# Editing a minibinder against asparagine synthase

The target is an asparagine synthase from Microbacteriaceae, possibly just one domain of the protein. The binding site lies mostly on helices, where hydrophobic side chains sit among polar ones, and extends into adjoining loops.

Target sequence: MTDATQHARVPISRIVDEGVLIALSSVRMAVKNDIIVAGLAEHADYDKARFADATRRELRSLAEENQESSDRVRLQRKELTSLTWRYDLSQDQLMDLRQLKLRRRVHKRLALALRAVADDEEQVGRLVSDAQRAASNEVQDAMHTRLMRLSIDPLDPEYQRRRAERTEMFLLIDLALLQLKADEAAGQSQGEY

The starting minibinder had 63 residues: MSERERRNRFLVEQLEALVERADAGGIPAEFLRAYAEGVMRYLEDNPENEEAGEIVARLLERI

All structures and binding outcomes here were computed, and none was measured in an assay. Each trial edited the best design so far, called the incumbent, and was compared with it.

## Trial 1: Y35I, E37T

In binder helix 2, Y35 lay against target L40, V139 and M143, while E37 hydrogen-bonded to target Q140. The variant was predicted to bind more weakly. Both shorter side chains kept some packing, but the L40 contact and the hydrogen bond disappeared, probably for lack of reach.

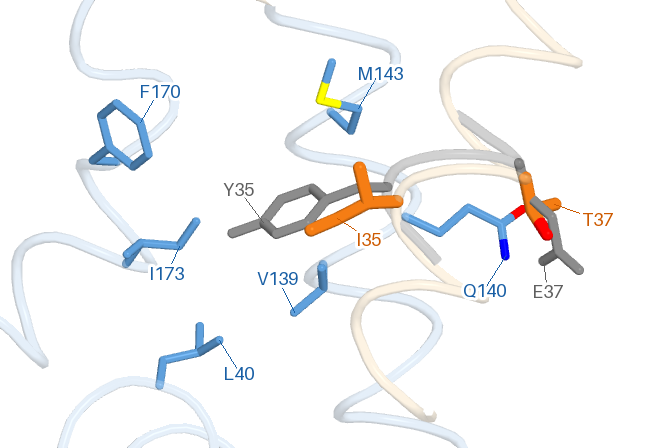
Y35I and E37T near target L40, V139, Q140 and M143, with old side chains gray, new ones orange and target residues blue. In every panel, a dashed line is a polar contact in that particular model; the text counts only contacts that most of the models share.

## Trial 2: L15A, G38P, Y42E

L15 in helix 1 and Y42 in helix 2 both touched target L147, while G38 grazed target Q140, M143, H144 and L147. Predicted binding was greatly reduced, and no reliable pose emerged. Stripping hydrophobic cover from L147 or kinking a helix with proline could each explain this.

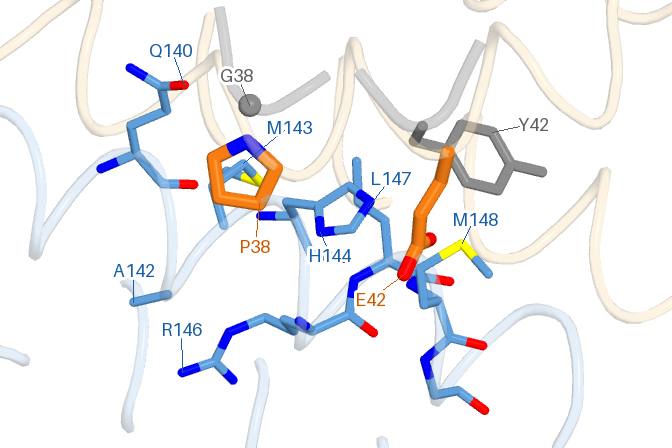
G38P and Y42E, overlaid on the earlier pose, near target M143, H144 and L147.

## Trial 3: G38L, Y42L

Leucines replaced G38, which faced the target helix, and Y42, which rested on target L147 and M148. The pair was predicted to impair binding severely, leaving the placement uncertain. Position 38 may have little room for a side chain.

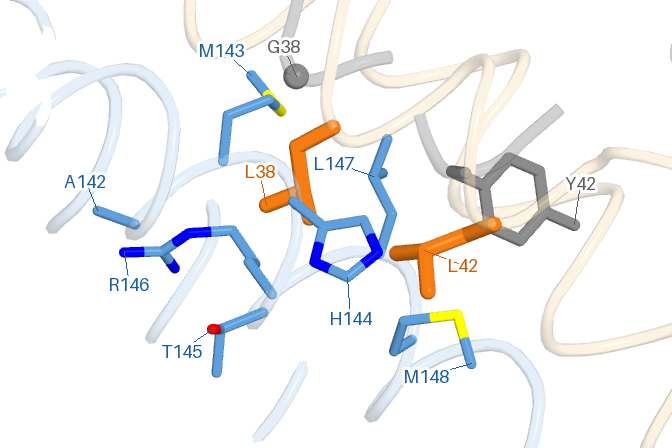
Y42L and G38L, overlaid on the earlier pose, near target M143, L147 and M148.

## Trial 4: Y35W, E37H

These edits altered Y35, against target L40, V139 and M143, and E37, against target Q140. Predicted binding was much weaker, without a dependable pose. Tyrosine may fit where isoleucine is too short and tryptophan too broad, though position 37 changed both times.

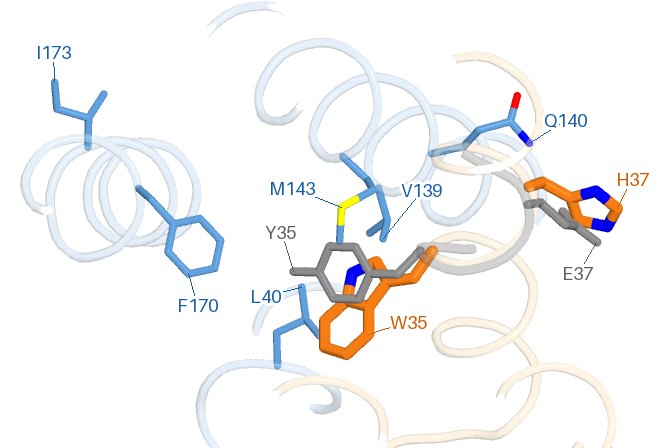
Y35W and E37H near target L40, V139, Q140 and M143.

## Trial 5: R21M, E37H

R21 in helix 1 touched target L171, formed a salt bridge with target D174 and hydrogen-bonded to the target's L40 backbone. E37 bonded to target Q140. Predicted binding was reduced and the pose became uncertain, perhaps because methionine cannot make arginine's polar bonds.

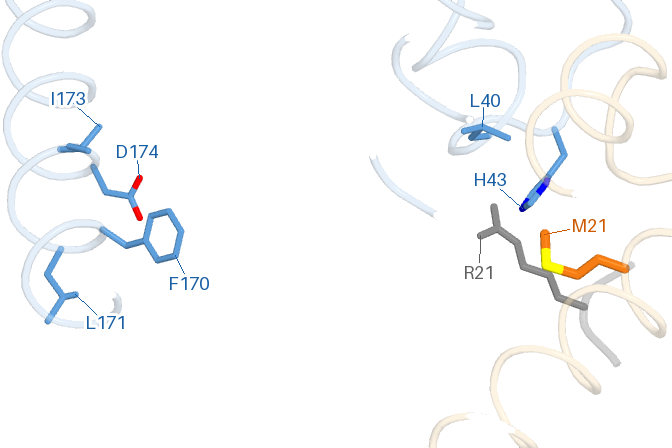
R21M near target L40, L171 and D174.

## Trial 6: F10Q, Q14G, R41T

In helix 1, F10 and Q14 touched target L150, and Q14 also bonded to target T167. R41 in helix 2 engaged target Q140, D141 and H144. The edits were predicted to impair binding, and no clear pose resulted. Threonine cannot replace R41's salt bridge to D141, one plausible cost among several.

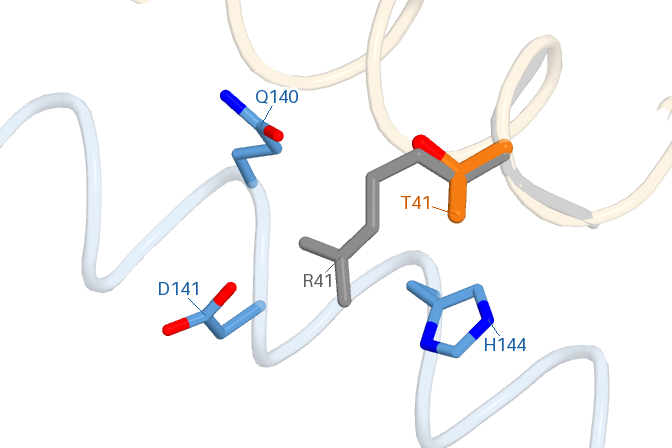
R41T, overlaid on the earlier pose, near target Q140, D141 and H144.

## Trial 7: F10E, A24N, F31V

F10 rested on target L150, A24 had no steady contact, and F31 in helix 2 spread across target I35, I36, G39, L40, A135 and V139. This variant was predicted to bind more tightly and became the incumbent, carrying all three edits forward.

E10 still touched L150, N24 made no steady contact, and V31 kept only G39 and L40. Binder P28 gained packing on target H43 and A44, and binder Q14 bonded to target R146, while hydrogen bonds to target H43 and Q140 were lost. The smaller valine may have let the binder settle differently, but no edit was tested alone.

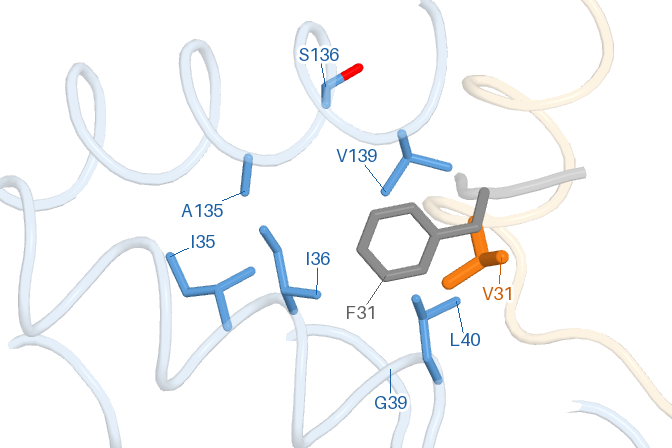
F31V near target I35, I36, G39, L40 and V139.

## Trial 8: E3V, G25D, V31Y

E3 in helix 1 brushed target D153 and P154, loop residue G25 had no steady partner, and V31 touched target G39 and L40. Predicted binding was far weaker, with no trustworthy pose. Tyrosine may have crowded the site, although phenylalanine had fitted earlier, or the loop may have needed glycine's flexibility.

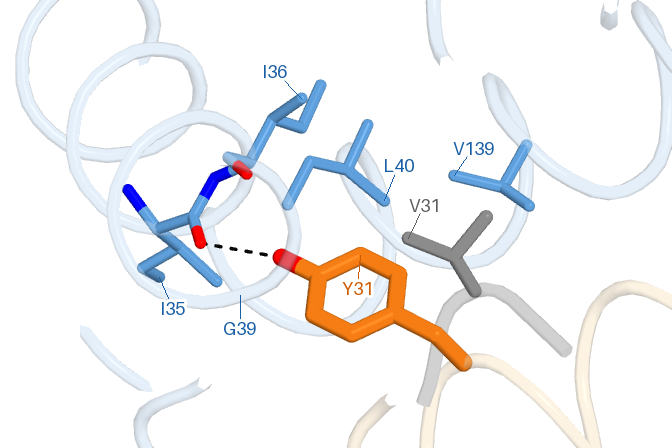
V31Y near target I36, G39 and L40.

## Trial 9: E3H, L15F, E30V

E3 lay at the edge of target D153 and P154, L15 touched target L147, and E30 in helix 2 leaned on target Y46. The variant was predicted to bind much more weakly and could not be placed reliably. Phenylalanine may be too bulky beside L147, but the contacts do not identify a cause.

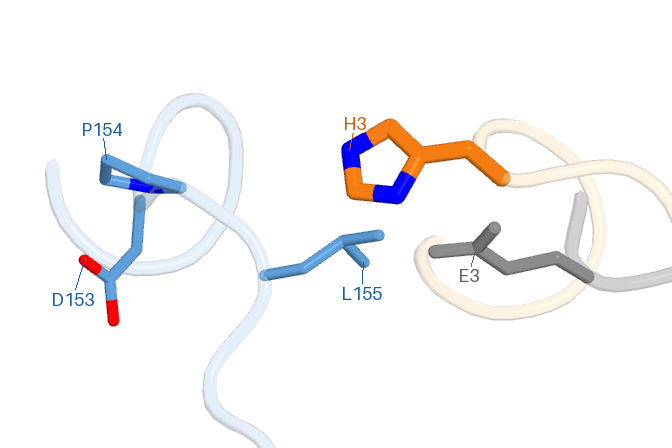
E3H near target D153, P154 and L155.

## Trial 10: G38T, D45Y

G38 skimmed target Q140, M143 and H144. Binder D45, also in helix 2, bonded to target H144 and touched target M148. Predicted binding was sharply reduced, with no settled pose. Like proline and leucine, threonine adds bulk at position 38, again suggesting a tight space.

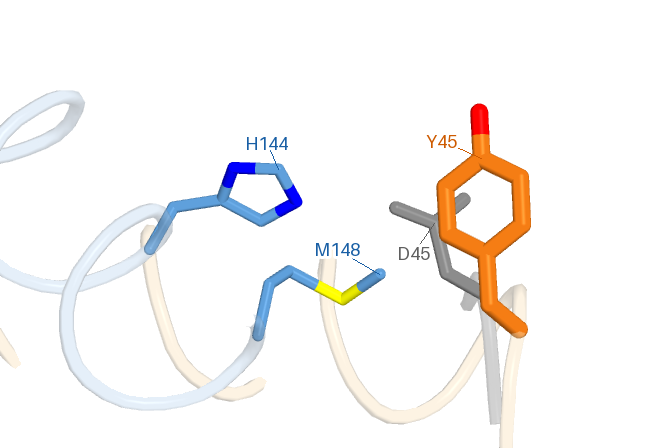
D45Y, overlaid on the earlier pose, near target H144 and M148.

## Trial 11: Q14W, P28Y, A34T

Q14 bonded to target R146, loop residue P28 nestled against target H43 and A44, and A34 in helix 2 met target S136 and V139. Together the edits were predicted to impair binding greatly, and the pose was unresolved. All three enlarged a contacting side chain, so crowding is plausible.

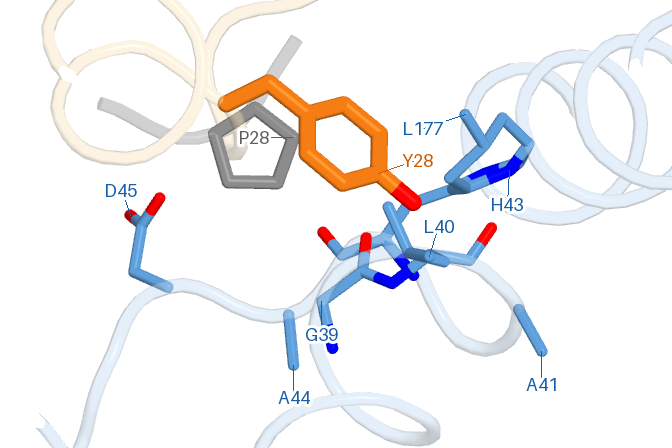
P28Y, overlaid on the earlier pose, near target G39, H43 and A44.

## Trial 12: L18Y, N46F

L18 in helix 1 only just reached target M143, and binder loop residue N46 made glancing contact with target M148 and S151. Predicted binding was improved, and both edits entered the new incumbent.

Y18 packed against target M143 and L175, and F46 against M148 and S151. Binder Y35 gained target L40 and L175, while binder Y42 and D45 lost their packing on M148, and R7 lost target P154. The rings probably filled loosely covered hydrophobic surface, though their separate contributions are unknown.

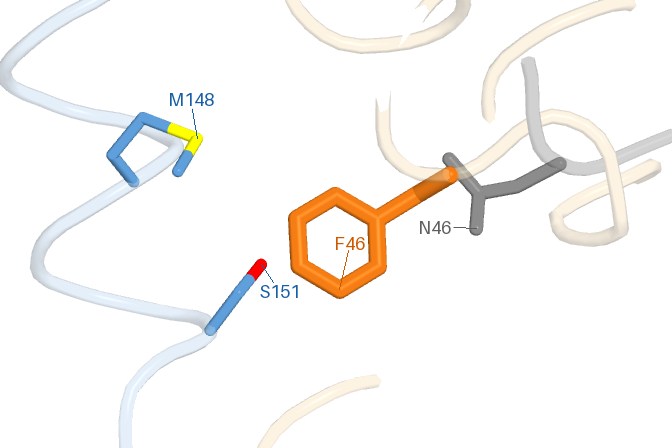
N46F near target M148 and S151.

## Trial 13: V31W, E37K, D45E

V31 sat on target G39 and L40, E37 touched target Q140, and binder D45 brushed target H144 and M148. Predicted binding was much weaker, and no convincing pose formed. As with tyrosine, a large ring at position 31 may not suit this arrangement, though the charge reversal could also matter.

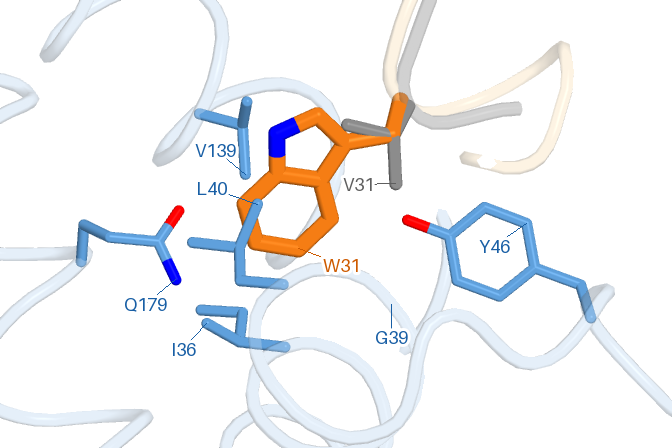
V31W, overlaid on the earlier pose, near target G39, L40 and V139.

## Trial 14: R7G, R41Q, F46W

R7 in helix 1 hydrogen-bonded to the backbone of target R149, L150 and I152. R41 paired with target D141, and F46 covered target M148 and S151. The variant was predicted to bind far more weakly, with no reliable placement. Removing both arginines probably sacrificed polar anchors, which obscures the tryptophan's effect.

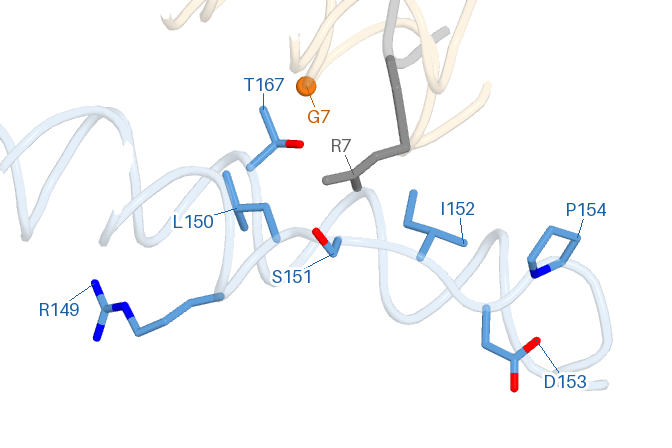
R7G near target R149, L150 and I152.

## Trial 15: L11A, Q14G

L11 in helix 1 pressed against target L147 and L150, whereas Q14 only brushed target R146 and L150. Predicted binding was reduced. A11 barely reached those leucines, G14 grazed R146, and binder E10 lost L150. Despite some new contacts elsewhere, thinner hydrophobic packing and glycine's poor helix propensity are likely reasons.

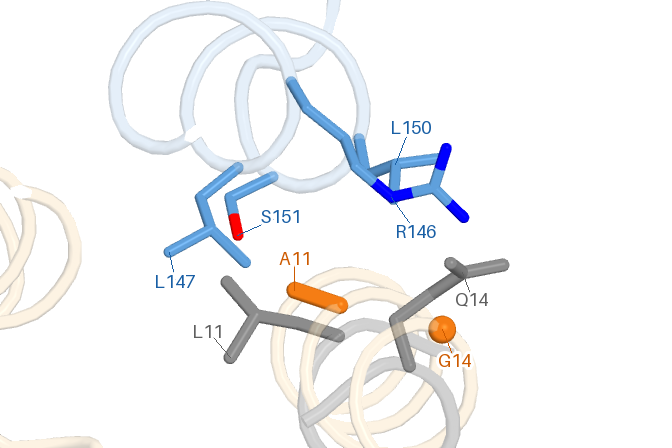
L11A and Q14G near target R146, L147, L150 and S151.

## Trial 16: R7K, E10D, E30T

R7 gripped the target backbone at R149, L150 and I152, E10 touched target L150, and E30 touched target Y46. The edits were predicted to impair binding heavily, leaving no clear pose. Lysine keeps the charge but lacks arginine's broad array of hydrogen-bond donors, and the other two replacements shorten contacting side chains.

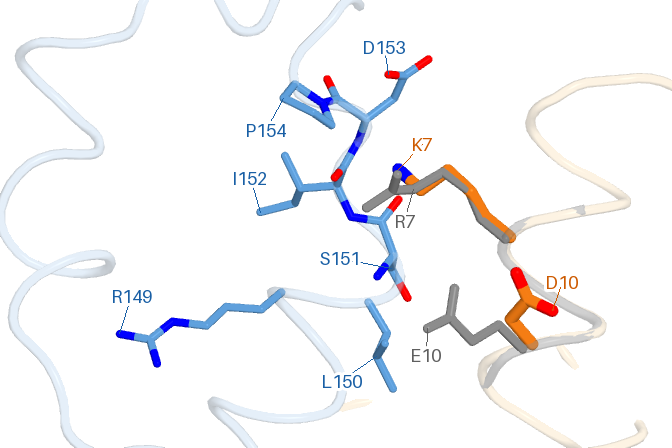
R7K and E10D, overlaid on the earlier pose, near target R149, L150 and I152.

## Trial 17: E3L, R7K, Y42K

E3 sat near the like-charged target D153, R7 held the target backbone, and Y42 touched target L147 and bonded to target S151. Predicted binding was far weaker, and the pose was again uncertain. Any relief from charge repulsion was apparently outweighed by losing the arginine, the tyrosine or both.

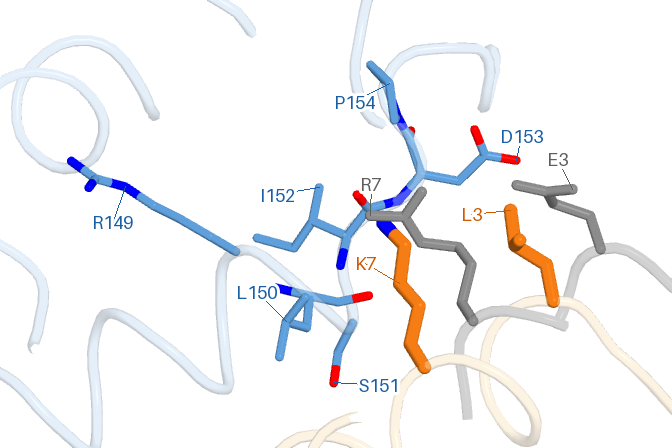
R7K and E3L, overlaid on the earlier pose, near target L150, I152 and D153.

## The final design

The best design came from trial 12 and carried F10E, L18Y, A24N, F31V and N46F. It was predicted to bind much more tightly than the start, with a confidently modelled interface.

Final sequence: MSERERRNRELVEQLEAYVERADNGGIPAEVLRAYAEGVMRYLEDFPENEEAGEIVARLLERI

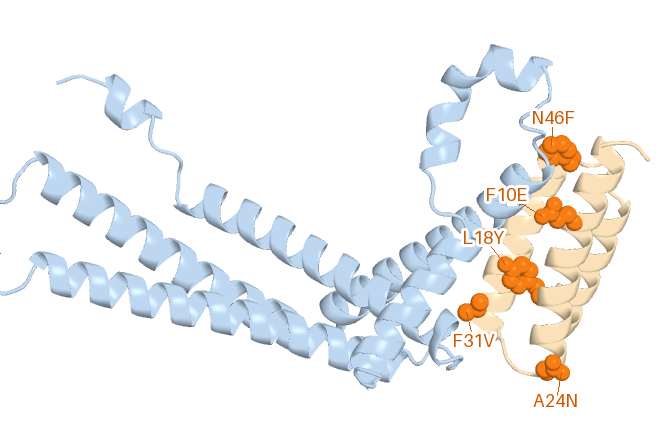
The final complex, with the target pale blue, the binder pale orange and side chains changed from the start as orange spheres.

## What this target wants from a binder

The predictions favored hydrophobic cover along the target helix from V139 to L150. Binder L11, L15, V39 and Y42 surrounded target L147, binder Y18 and Y35 shared target M143 and L175, and binder F46 covered target M148. On the polar side, they favored arginine at binder position 7 for the target backbone at R149, L150 and I152, and at position 41 for target D141.

The preferred design kept compact residues at binder P28, V31, A34 and G38. The predictions argued against adding bulk there, shrinking the hydrophobic core contacts, charging position 42 or replacing either arginine, even with lysine at position 7. Because every trial combined edits, these preferences remain inferences about individual positions.